Client: The target is a DsrE/DsrF-like family protein from Sulfobacillus thermosulfidooxidans.

Target sequence: MRSALIVLSRFTSEPYSVRGILHMAREMAKHGVNVEVLALSTGIEVFRKNGEYADLFGPLLRELQGLGIRLAACTNAMKTAELTKDDMFPADLYVIGGQEVIARSRYGYQILTF

Starting antibody Fv, numbered sequentially along each chain: VH: EVQLVESGGGLVQPGKSLKLSCEASGFTFSSSNMHWVRQAPGRGLESVAYIDAKGEYKKYADAVKGRFTVSRDNAKNLLFLQMNILKSEDTAMYYCARGVASLDYWGQGTMVTVSS VL: DIQMTQSPSSLPASLGDRVTINCQASQDILKYVNWYQQKPGKAPKLLIYYASSLEDGVPSRFSGSGSGRDSSFTISSLESEDIGSYYCQQSFTERLTFGPGTKLEIK

A model of the two together, with the target as the first chain:
């Protein structure tokens, strides 16, 4: 059994690349990997409910949750972006991003940063 | 309430140009990606142009590449479609629509007729 | 470009009928299919996105399913206000493409 923390650390003008990373998370979970997706820094935009690409990401994020993938939002990133939970696709966890990376690393998660 | 109102359609001769406008209200236009979608009489729907929120990334259907240009003025909440070298097959109702992948709000359209 | 087909092209039906419209893509599109309703003289309206998710405000008699190349759209009990044309649309690629439409008429 392998565990992975996928870190979305920045928002880009290439939203289909982000969609590709989310599909990778989906495939990992389908193959028995324990997956968490953490959005921090400008990557927090991927989880924004009414964000620029919400219609591209929202349905997929919901499917990922249905597969047991945990979605984690960095509270400091939300604060910097002036976002509240009401602005967000409902994440499973609201954490300090750096603390979450450390915690998952201590539990033997492979950390994949994008 | 979300509103998209297209204008600028009309009857034009082949080879001429026309510029369509779409006025947006009731949402943050500068944060929204937009499509122009056309529907020829008795025919289906075709996305002919896409523009991202910043106006920096644009995509076109093959049939209109080199002839149509999409643009936006975020300060005025306006989306535009410049249509050059018009052909009879460009005859259609033209809609502006909001979204990237799923188009959740559409204007009522403006009719463009290209005929001798 | 991904080509989308629909069947049937025209569908006469009676009030209360269960109606199913099928859509097929020229390649695997996963669940990246949406469904739109266009009532006579009106703009299209998004009903279903990501194969099976209902847009807000859309009655529960509408549903969708599918994955891969094949998708379907169902009205569980047809009402008079459902007259119009129905379009599938793929969003797997950046260039969105629509099916040719199915015209739904009440007998």
């Amino acid at each position: 059994m392998r565990s992975a923390l996928i870190v979305l650390s920045r928002f880009t003008s290439e939203p289909y690349s982000v969609r590709g990373i989310l599909h990778m998370a989906r495939e990992m979970a389908k193959h028995g990997v324990n997956v968490e997706v953490l959005a921090l820094s400008t990557g927090i935009e991927v989880f924004r409910k009414n964000g620029e690409y919400a219609d591209l990401f929202g349905p997929l994020l919901r499917e990922l949750q249905g597969l047991g993938i945990r979605l984690a939002a960095c509270t400091n990133a939300m604060k910097t972006a002036e976002l509240t939970k009401d602005d967000m696709f409902p994440a499973d966890l609201y954490v300090i991003g750096g603390q979450e990376v450390i915690a998952r690393s201590r539990y033997g998660y492979q950390i994949l940063t994008f | 309430e979300v509103q998209l109102v297209e204008s600028g359609g009309g009857l034009v001769q082949p080879g001429k140009s026309l510029k369509l406008s779409c006025e947006a209200s009731g949402f943050t236009f500068s944060s929204s990606n937009m499509h122009w979608v056309r529907q020829a009489p008795g025919r289906g729907l075709e996305s002919v142009a896409y523009i991202d929120a910043k106006g920096e990334y644009k995509k076109y259907a093959d049939a209109v590449k080199g002839r149509f240009t999409v643009s936006r003025d975020n300060a005025k909440n306006l989306l535009f479609l410049q249509m050059n070298i018009l052909k009879s097959e460009d005859t259609a109702m033209y809609y502006c629509a909001r979204g990237v992948a799923s188009l959740d709000y559409w204007g009522q359209g403006t009719m463009v007729t290209v005929s001798s | 470009d991904i080509q989308m087909t629909q069947s049937p092209s025209s569908l006469p039906a009676s009030l209360g009928d269960r109606v199913t419209i099928n859509c097929q893509a020229s390649q695997d599109i996963l669940k990246y299919v949406n469904w739109y309703q266009q009532k006579p003289g009106k703009a299209p309206k998004l009903l279903i996105y990501y194969a099976s998710s209902l847009e807000d405000g859309v009655p529960s008699r509408f549903s969708g399913s599918g994955s891969g190349r094949d998708s379907s759209f169902t009205i569980s009990s047809l009402e008079s206000e459902d007259i119009g044309s129905y379009y599938c649309q793929q969003s797997f690629t950046e260039r969105l493409t629509f099916g040719p439409g199915t015209k739904l008429e009440i007998k």

Consultant: The structures and binding changes I describe are a model's predictions, not experimental observations.

Client: Is binding preserved, improved, or reduced following VL Y32->S + VL Y49->D + VL F92->D?

Consultant: Reduced, by prediction. VL Y32 lies against target R19 and H23 and hydrogen-bonds to H23; serine offers only a hydrogen bond to R19. VL D49 nearly loses touch with target P59. VL D92 adds a salt bridge to R19, which apparently cannot make up for the missing rings. The starting design remains the template.

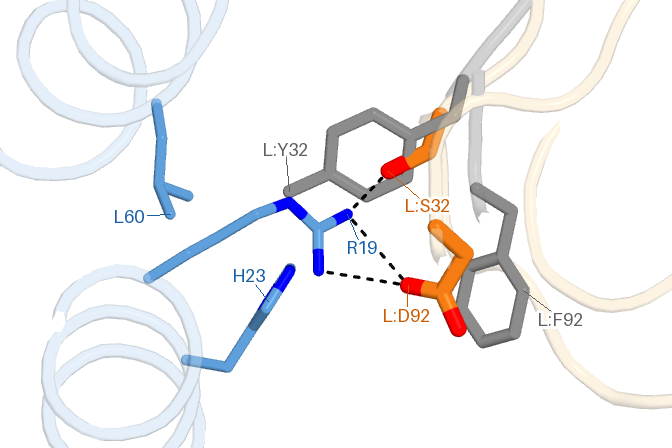
VL Y32->S + VL F92->D near target R19, H23 and L60, with old side chains gray, new ones orange and target residues blue. The close-ups each come from a single predicted structure, whose polar contacts are dashed; the discussion ignores those that don't recur across predictions.

Client: Assess whether VH S31->E + VH N33->A is likely to gain or lose affinity.

Consultant: A gain is predicted. In CDR-H1, VH E31 forms a salt bridge with target R48, where serine only grazed E52. VH A33 gives up asparagine's hydrogen bond to the E52 backbone, but VH V100 now rests against that residue. Either mutation could be responsible, and both enter the template.

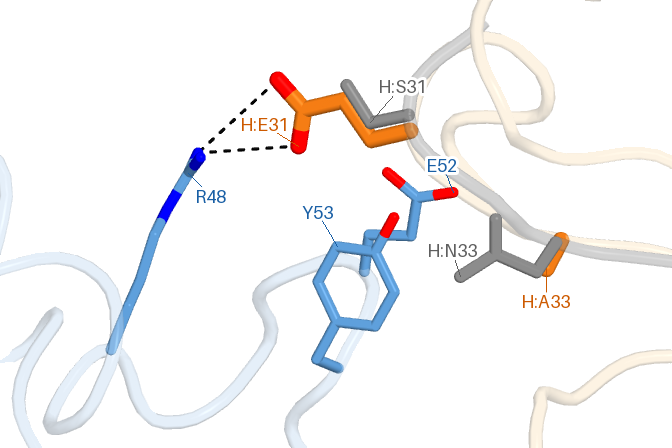
VH S31->E + VH N33->A beside target R48, E52 and Y53.

Client: Tell me whether VH V100->A + VL F92->Y affects binding.

Consultant: It seems to: predicted binding weakens. In CDR-H3, alanine keeps valine's contact with target Y53 and its backbone hydrogen bond to D55, but no longer reaches E52. VL Y92 adds packing against target R19, so the smaller VH side chain is the likelier cause. Neither is kept.

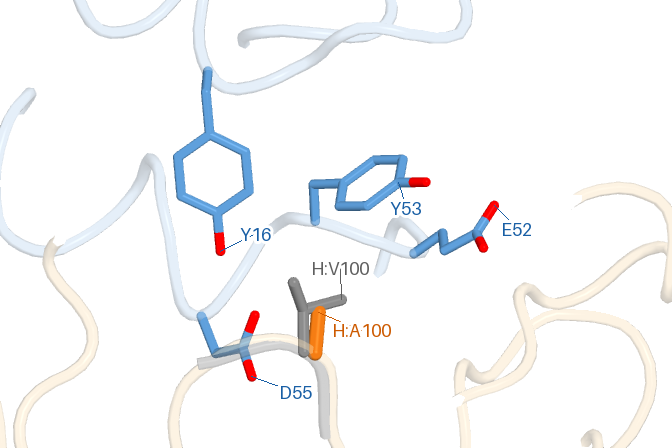
VH V100->A among target Y16, E52, Y53 and D55.

Client: What happens to binding following VH E31->K + VH A53->Q?

Consultant: It is predicted to fall sharply. VH K31 replaces the salt bridge to target R48 with two neighboring positive charges. VH Q53, in CDR-H2, keeps alanine's contacts with target E52 and adds a hydrogen bond. The charge reversal may hurt, but this step cannot separate it from glutamine's extra bulk. The template stays.

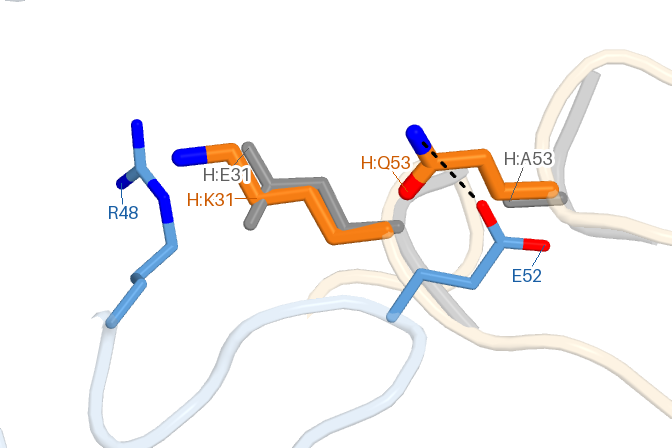
VH E31->K + VH A53->Q near target R48 and E52.

Client: Is VH D52->R + VH V100->A + VH S102->R + VL K31->S likely to gain or lose affinity?

Consultant: Likely neither; predicted affinity holds. VH D52 sits unfavorably near the acidic target E52, whereas arginine hydrogen-bonds to Y53 and the S13 backbone. VH R102 adds packing and another hydrogen bond at target D55. However, VH A100 loses target E52, and VL S31 loses a salt bridge to E63. Gains and losses plausibly cancel, and nothing carries forward.

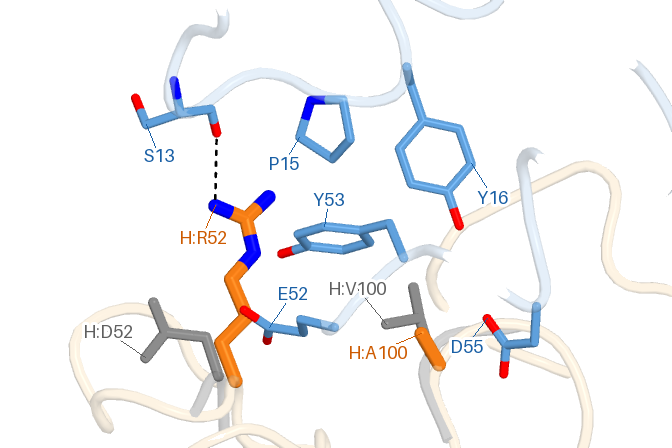
VH V100->A + VH D52->R with target S13, P15, Y16, E52, Y53 and D55.

Client: Does VL Y32->R + VL Y50->N + VL E94->R affect binding?

Consultant: It seems to: predicted binding weakens greatly. In the template, VL Y32 covers target R19 and H23, VL Y50 covers P59, L60 and E63, and VL E94 touches Y16. The variant has no reliable pose, so I can only suspect the lost rings and the positive charge brought near R19. It is dropped.

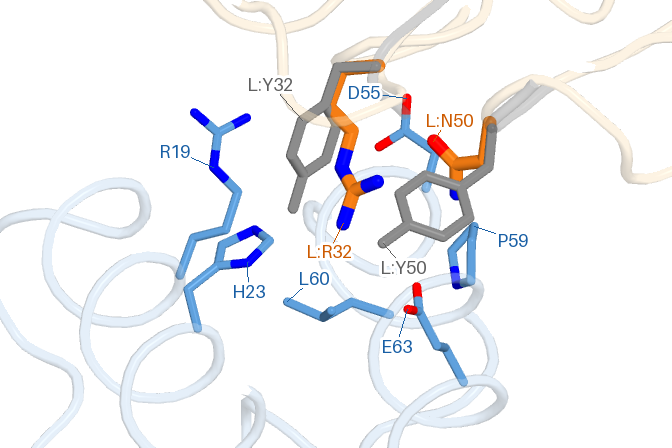
VL Y32->R + VL Y50->N laid onto the template's pose, near target R19, H23, P59, L60 and E63.

Client: Is binding preserved, improved, or reduced following VH S102->A + VL Y50->F + VL F92->R?

Consultant: Preserved, by prediction. VL F50 loses the hydrogen bond to target E63 and contact with L60, yet still lies against P59 and E63, suggesting the ring matters more than its hydroxyl. VH A102 and VL R92 retain their backbone hydrogen bonds to target D55 and R19, despite like charges meeting at R19. The template is unchanged.

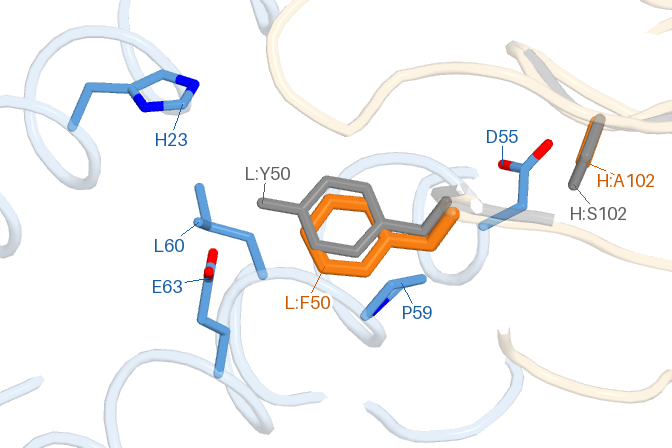
VL Y50->F + VH S102->A with target H23, D55, P59, L60 and E63.

Client: Assess the affinity of VH V100->N + VH A101->L + VL Y32->W + VL E94->Y.

Consultant: A large loss is expected. VH V100 and VH A101 normally hold target D55 through their backbones, while VL Y32 meets R19 and H23, and VL E94 meets Y16. Three larger side chains may crowd the interface, but without a trustworthy pose that is conjecture. None is kept.

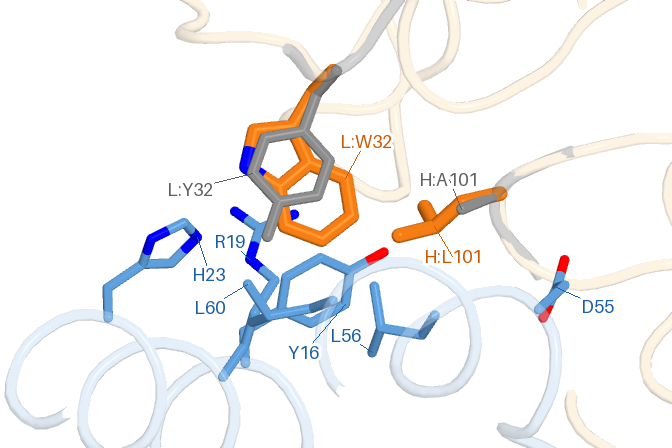
VL Y32->W + VH A101->L laid onto the template's pose, near target Y16, R19, H23, D55 and L56.

Client: Tell me whether VH S102->G + VL K31->N + VL Y49->R + VL Y50->D affects binding.

Consultant: Predicted binding weakens severely, and the new contacts are uncertain. The mutations remove both tyrosines over target P59 and the VL K31 salt bridge to E63, and may loosen the loop holding D55. An aspartate at VL 50 could also repel target E63. The template stands.

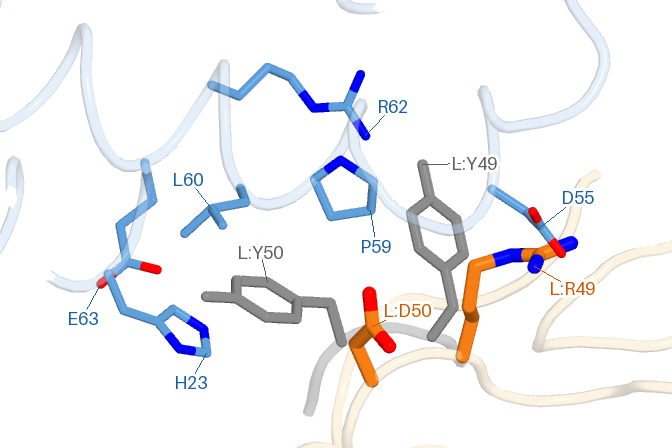
VL Y50->D + VL Y49->R near target D55, P59, L60, R62 and E63.

Client: How does binding change following VH D52->R + VH S102->R + VL F92->Y?

Consultant: It improves in the model. VH R52 removes the acid beside target E52, hydrogen-bonds to Y53 and the S13 backbone, and leans on P15. VH R102 keeps serine's bond to target D55, adding another and some packing. VL Y92 keeps its backbone bond to target R19. Unlike the earlier arginine step, this one retains VH V100 and VL K31, which may explain the difference. All three mutations join the template.

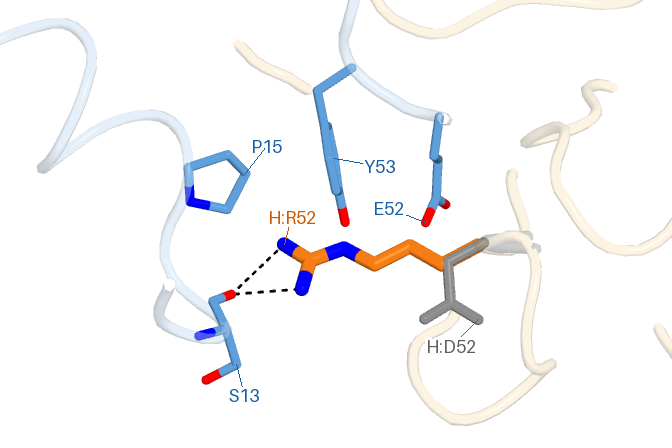
VH D52->R beside target S13, P15, E52 and Y53.

Client: Would VH A33->D + VL Y50->S gain or lose affinity?

Consultant: It is predicted to lose a great deal. VH A33 sits at the edge of target E52, where an acid could be repelled. Serine at VL 50 removes the ring that covers target P59 and hydrogen-bonds to E63. No dependable pose emerges to distinguish these explanations, and both mutations are dropped.

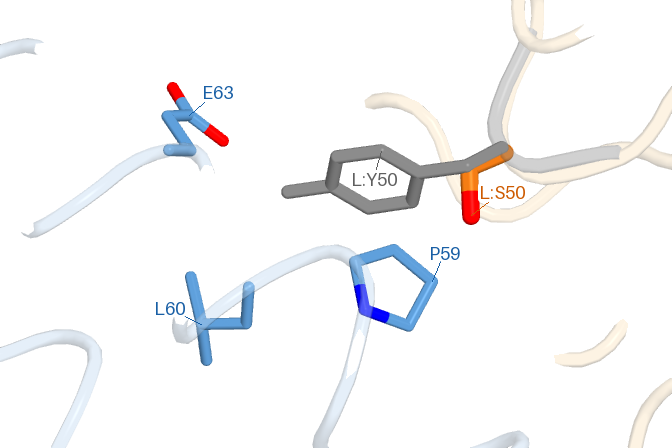
VL Y50->S laid onto the template's pose, beside target P59, L60 and E63.

Client: Does VH V100->A + VH A101->S make a difference?

Consultant: It seems to: predicted binding is much weaker. VH S101 gains a hydrogen bond to target D55 but loses alanine's packing on D55 and L56. VH A100 loses target E52 and Y53, and VH R102 loses one bond to D55. This loop tip appears to need close nonpolar contact more than another polar group. The template stays.

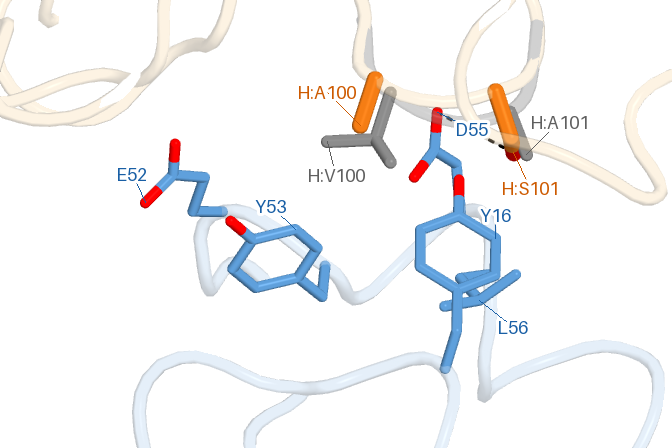
VH V100->A + VH A101->S among target Y16, E52, Y53, D55 and L56.

Client: Is binding preserved, improved, or reduced following VH G99->R + VH V100->K + VH R102->N + VL Y50->N?

Consultant: Greatly reduced, by prediction, with no credible pose. VH G99 only brushes target D55, and VH V100 nestles against E52 and Y53. Long charged replacements may disrupt that fit, while the asparagines displace the arginine at target D55 and the ring at P59. None carries forward.

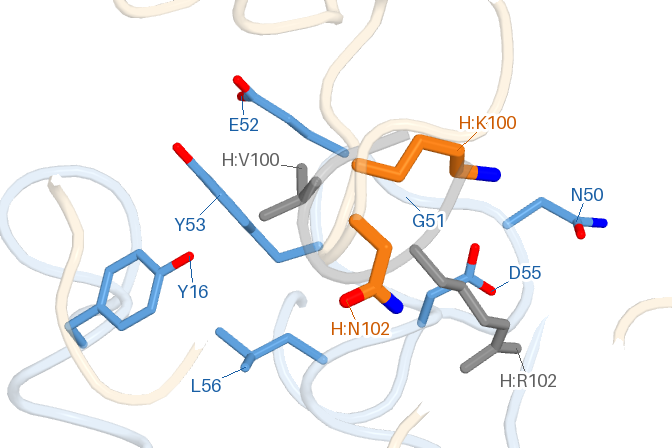
VH V100->K + VH R102->N near target Y16, E52, Y53, D55 and L56.

Client: Assess whether VL Y32->I + VL Y49->R + VL S91->G gains or loses affinity.

Consultant: A large loss is likely, and the model cannot place the variant reliably. Isoleucine cannot reproduce the VL Y32 hydrogen bond to target H23, and arginine replaces the framework ring against P59. VL S91 has only marginal contact with target R19, though glycine might loosen its loop. The template holds.

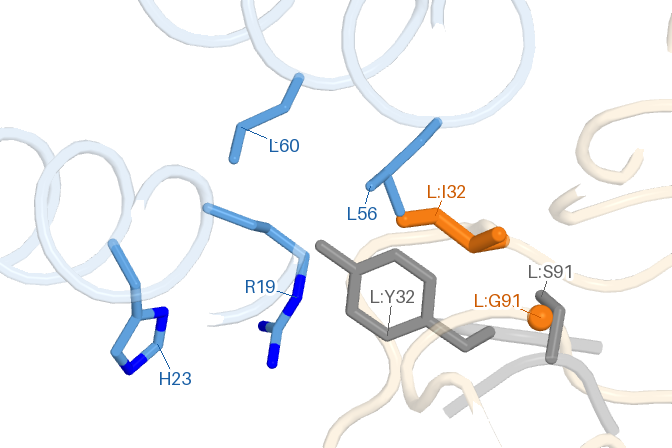
VL Y32->I + VL S91->G near target R19, H23, L56 and L60.

Client: Tell me whether VH E31->N + VH V100->A + VL E55->A affects binding.

Consultant: It seems to: computed binding weakens. VH N31 gives up the salt bridge to target R48, and VH A100 again loses E52. VL 55 has no lasting target contact before or after, so the VH mutations are the likelier causes. None is kept.

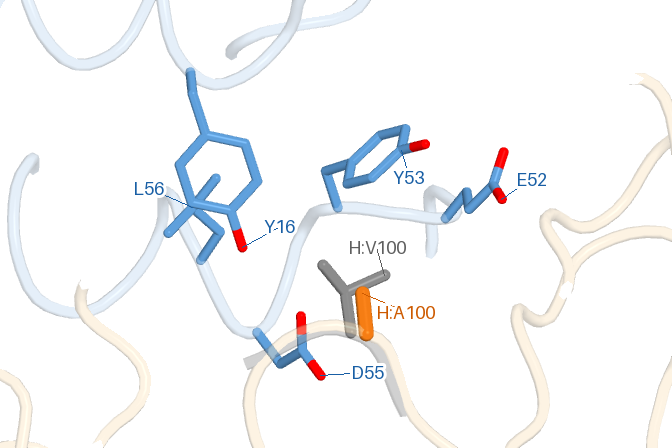
VH V100->A with target Y16, E52, Y53, D55 and L56.

Client: What becomes of binding following VH E31->S + VH A53->S + VH G55->E + VH V100->F?

Consultant: It is predicted to improve. Where valine touched target E52 and Y53, VH F100 spans P15, Y16, Y53 and L56, a largely nonpolar pocket suited to a ring. VH S53 trades packing on target E52 for another hydrogen bond. Nearby, VH Y57 bonds to target S13 and VL Y32 reaches L56. VH S31 loses the target R48 salt bridge, and VH E55 makes no stable contact. Phenylalanine is a plausible driver, though not isolated, and all four enter the template.

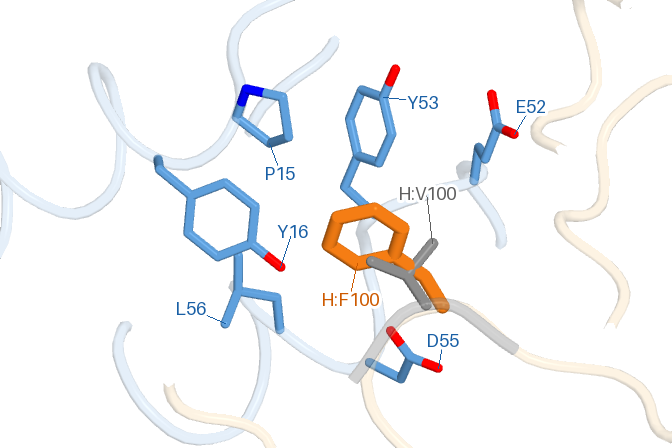
VH V100->F among target P15, Y16, E52, Y53, D55 and L56.

Client: Is VH F100->E + VL E94->I likely to gain or lose affinity?

Consultant: Likely to lose heavily, by prediction. VH E100 hydrogen-bonds to target Y16 but abandons P15 and L56 and brings negative charge near E52. VL I94 still touches target Y16 but loses the backbone hydrogen bond there. A charge in the pocket is probably costly, and neither mutation stays.

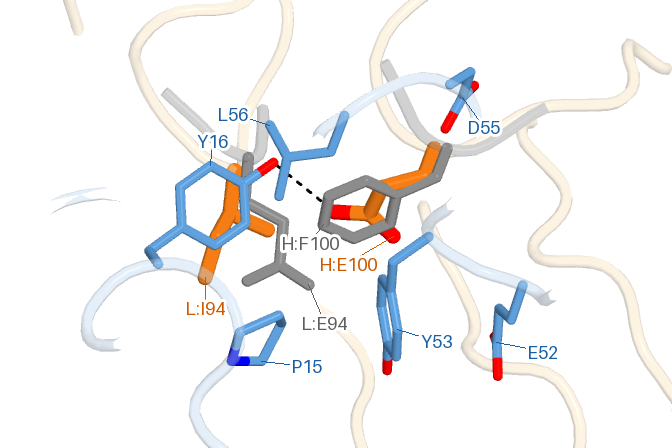
VH F100->E + VL E94->I near target P15, Y16, E52, Y53 and L56.

Client: Does VH S31->R + VH R102->N + VL T93->W affect binding?

Consultant: It doesn't appear to in the model. VH N102 reproduces arginine's contacts with target D55, and VL W93 rests on Y16, which threonine only grazed. VH R31 sits near the like-charged target R48 without an overall loss, so repulsion alone may not explain the earlier lysine result. The template is unchanged.

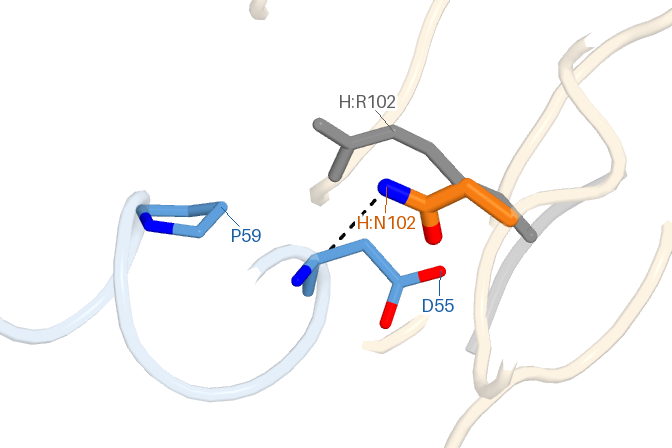
VH R102->N beside target D55 and P59.

Client: Which design comes out best?

Consultant: The one carrying VH N33->A + VH D52->R + VH A53->S + VH G55->E + VH V100->F + VH S102->R + VL F92->Y. Its predicted binding is far better than the start's, with a confidently modelled interface.

Final sequence: VH: EVQLVESGGGLVQPGKSLKLSCEASGFTFSSSAMHWVRQAPGRGLESVAYIRSKEEYKKYADAVKGRFTVSRDNAKNLLFLQMNILKSEDTAMYYCARGFARLDYWGQGTMVTVSS VL: DIQMTQSPSSLPASLGDRVTINCQASQDILKYVNWYQQKPGKAPKLLIYYASSLEDGVPSRFSGSGSGRDSSFTISSLESEDIGSYYCQQSYTERLTFGPGTKLEIK

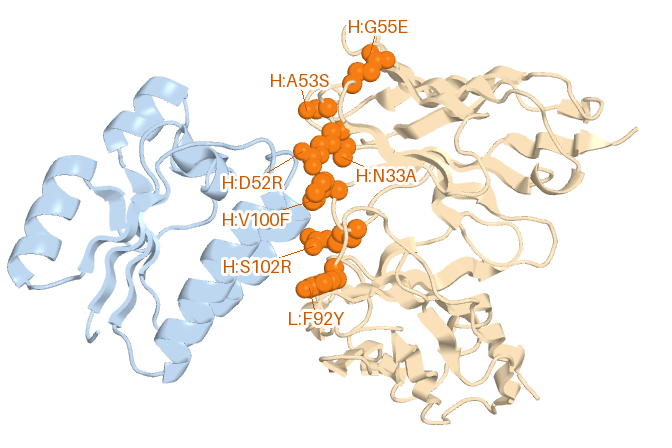
The whole final complex, with the target pale blue, the binder pale orange and side chains that differ from the start as orange spheres.

Client: What does this target want from a binder?

Consultant: The predictions favor a CDR-H3 backbone that grips target D55, with phenylalanine at VH 100 filling the pocket of P15, Y16, Y53 and L56. They favor alanine at VH 101 and a side chain at VH 102, arginine or asparagine, that also engages D55. In CDR-H2, they favor VH R52 reaching target S13 and Y53, and VH S53 bonding to E52.

On VL, they favor Y32 against target R19 and H23, aromatic rings at 49 and 50 over P59, and K31 paired with target E63. VL 92, which bonds through its backbone, looks more tolerant, and the VH 31 salt bridge appears dispensable.

They disfavor acids near target E52, small or charged residues at VH 100, and nonaromatic replacements for the VL tyrosines at 32, 49 and 50. Because these mutations come in groups, each preference is an inference, but an added polar bond repeatedly fails to compensate for lost packing.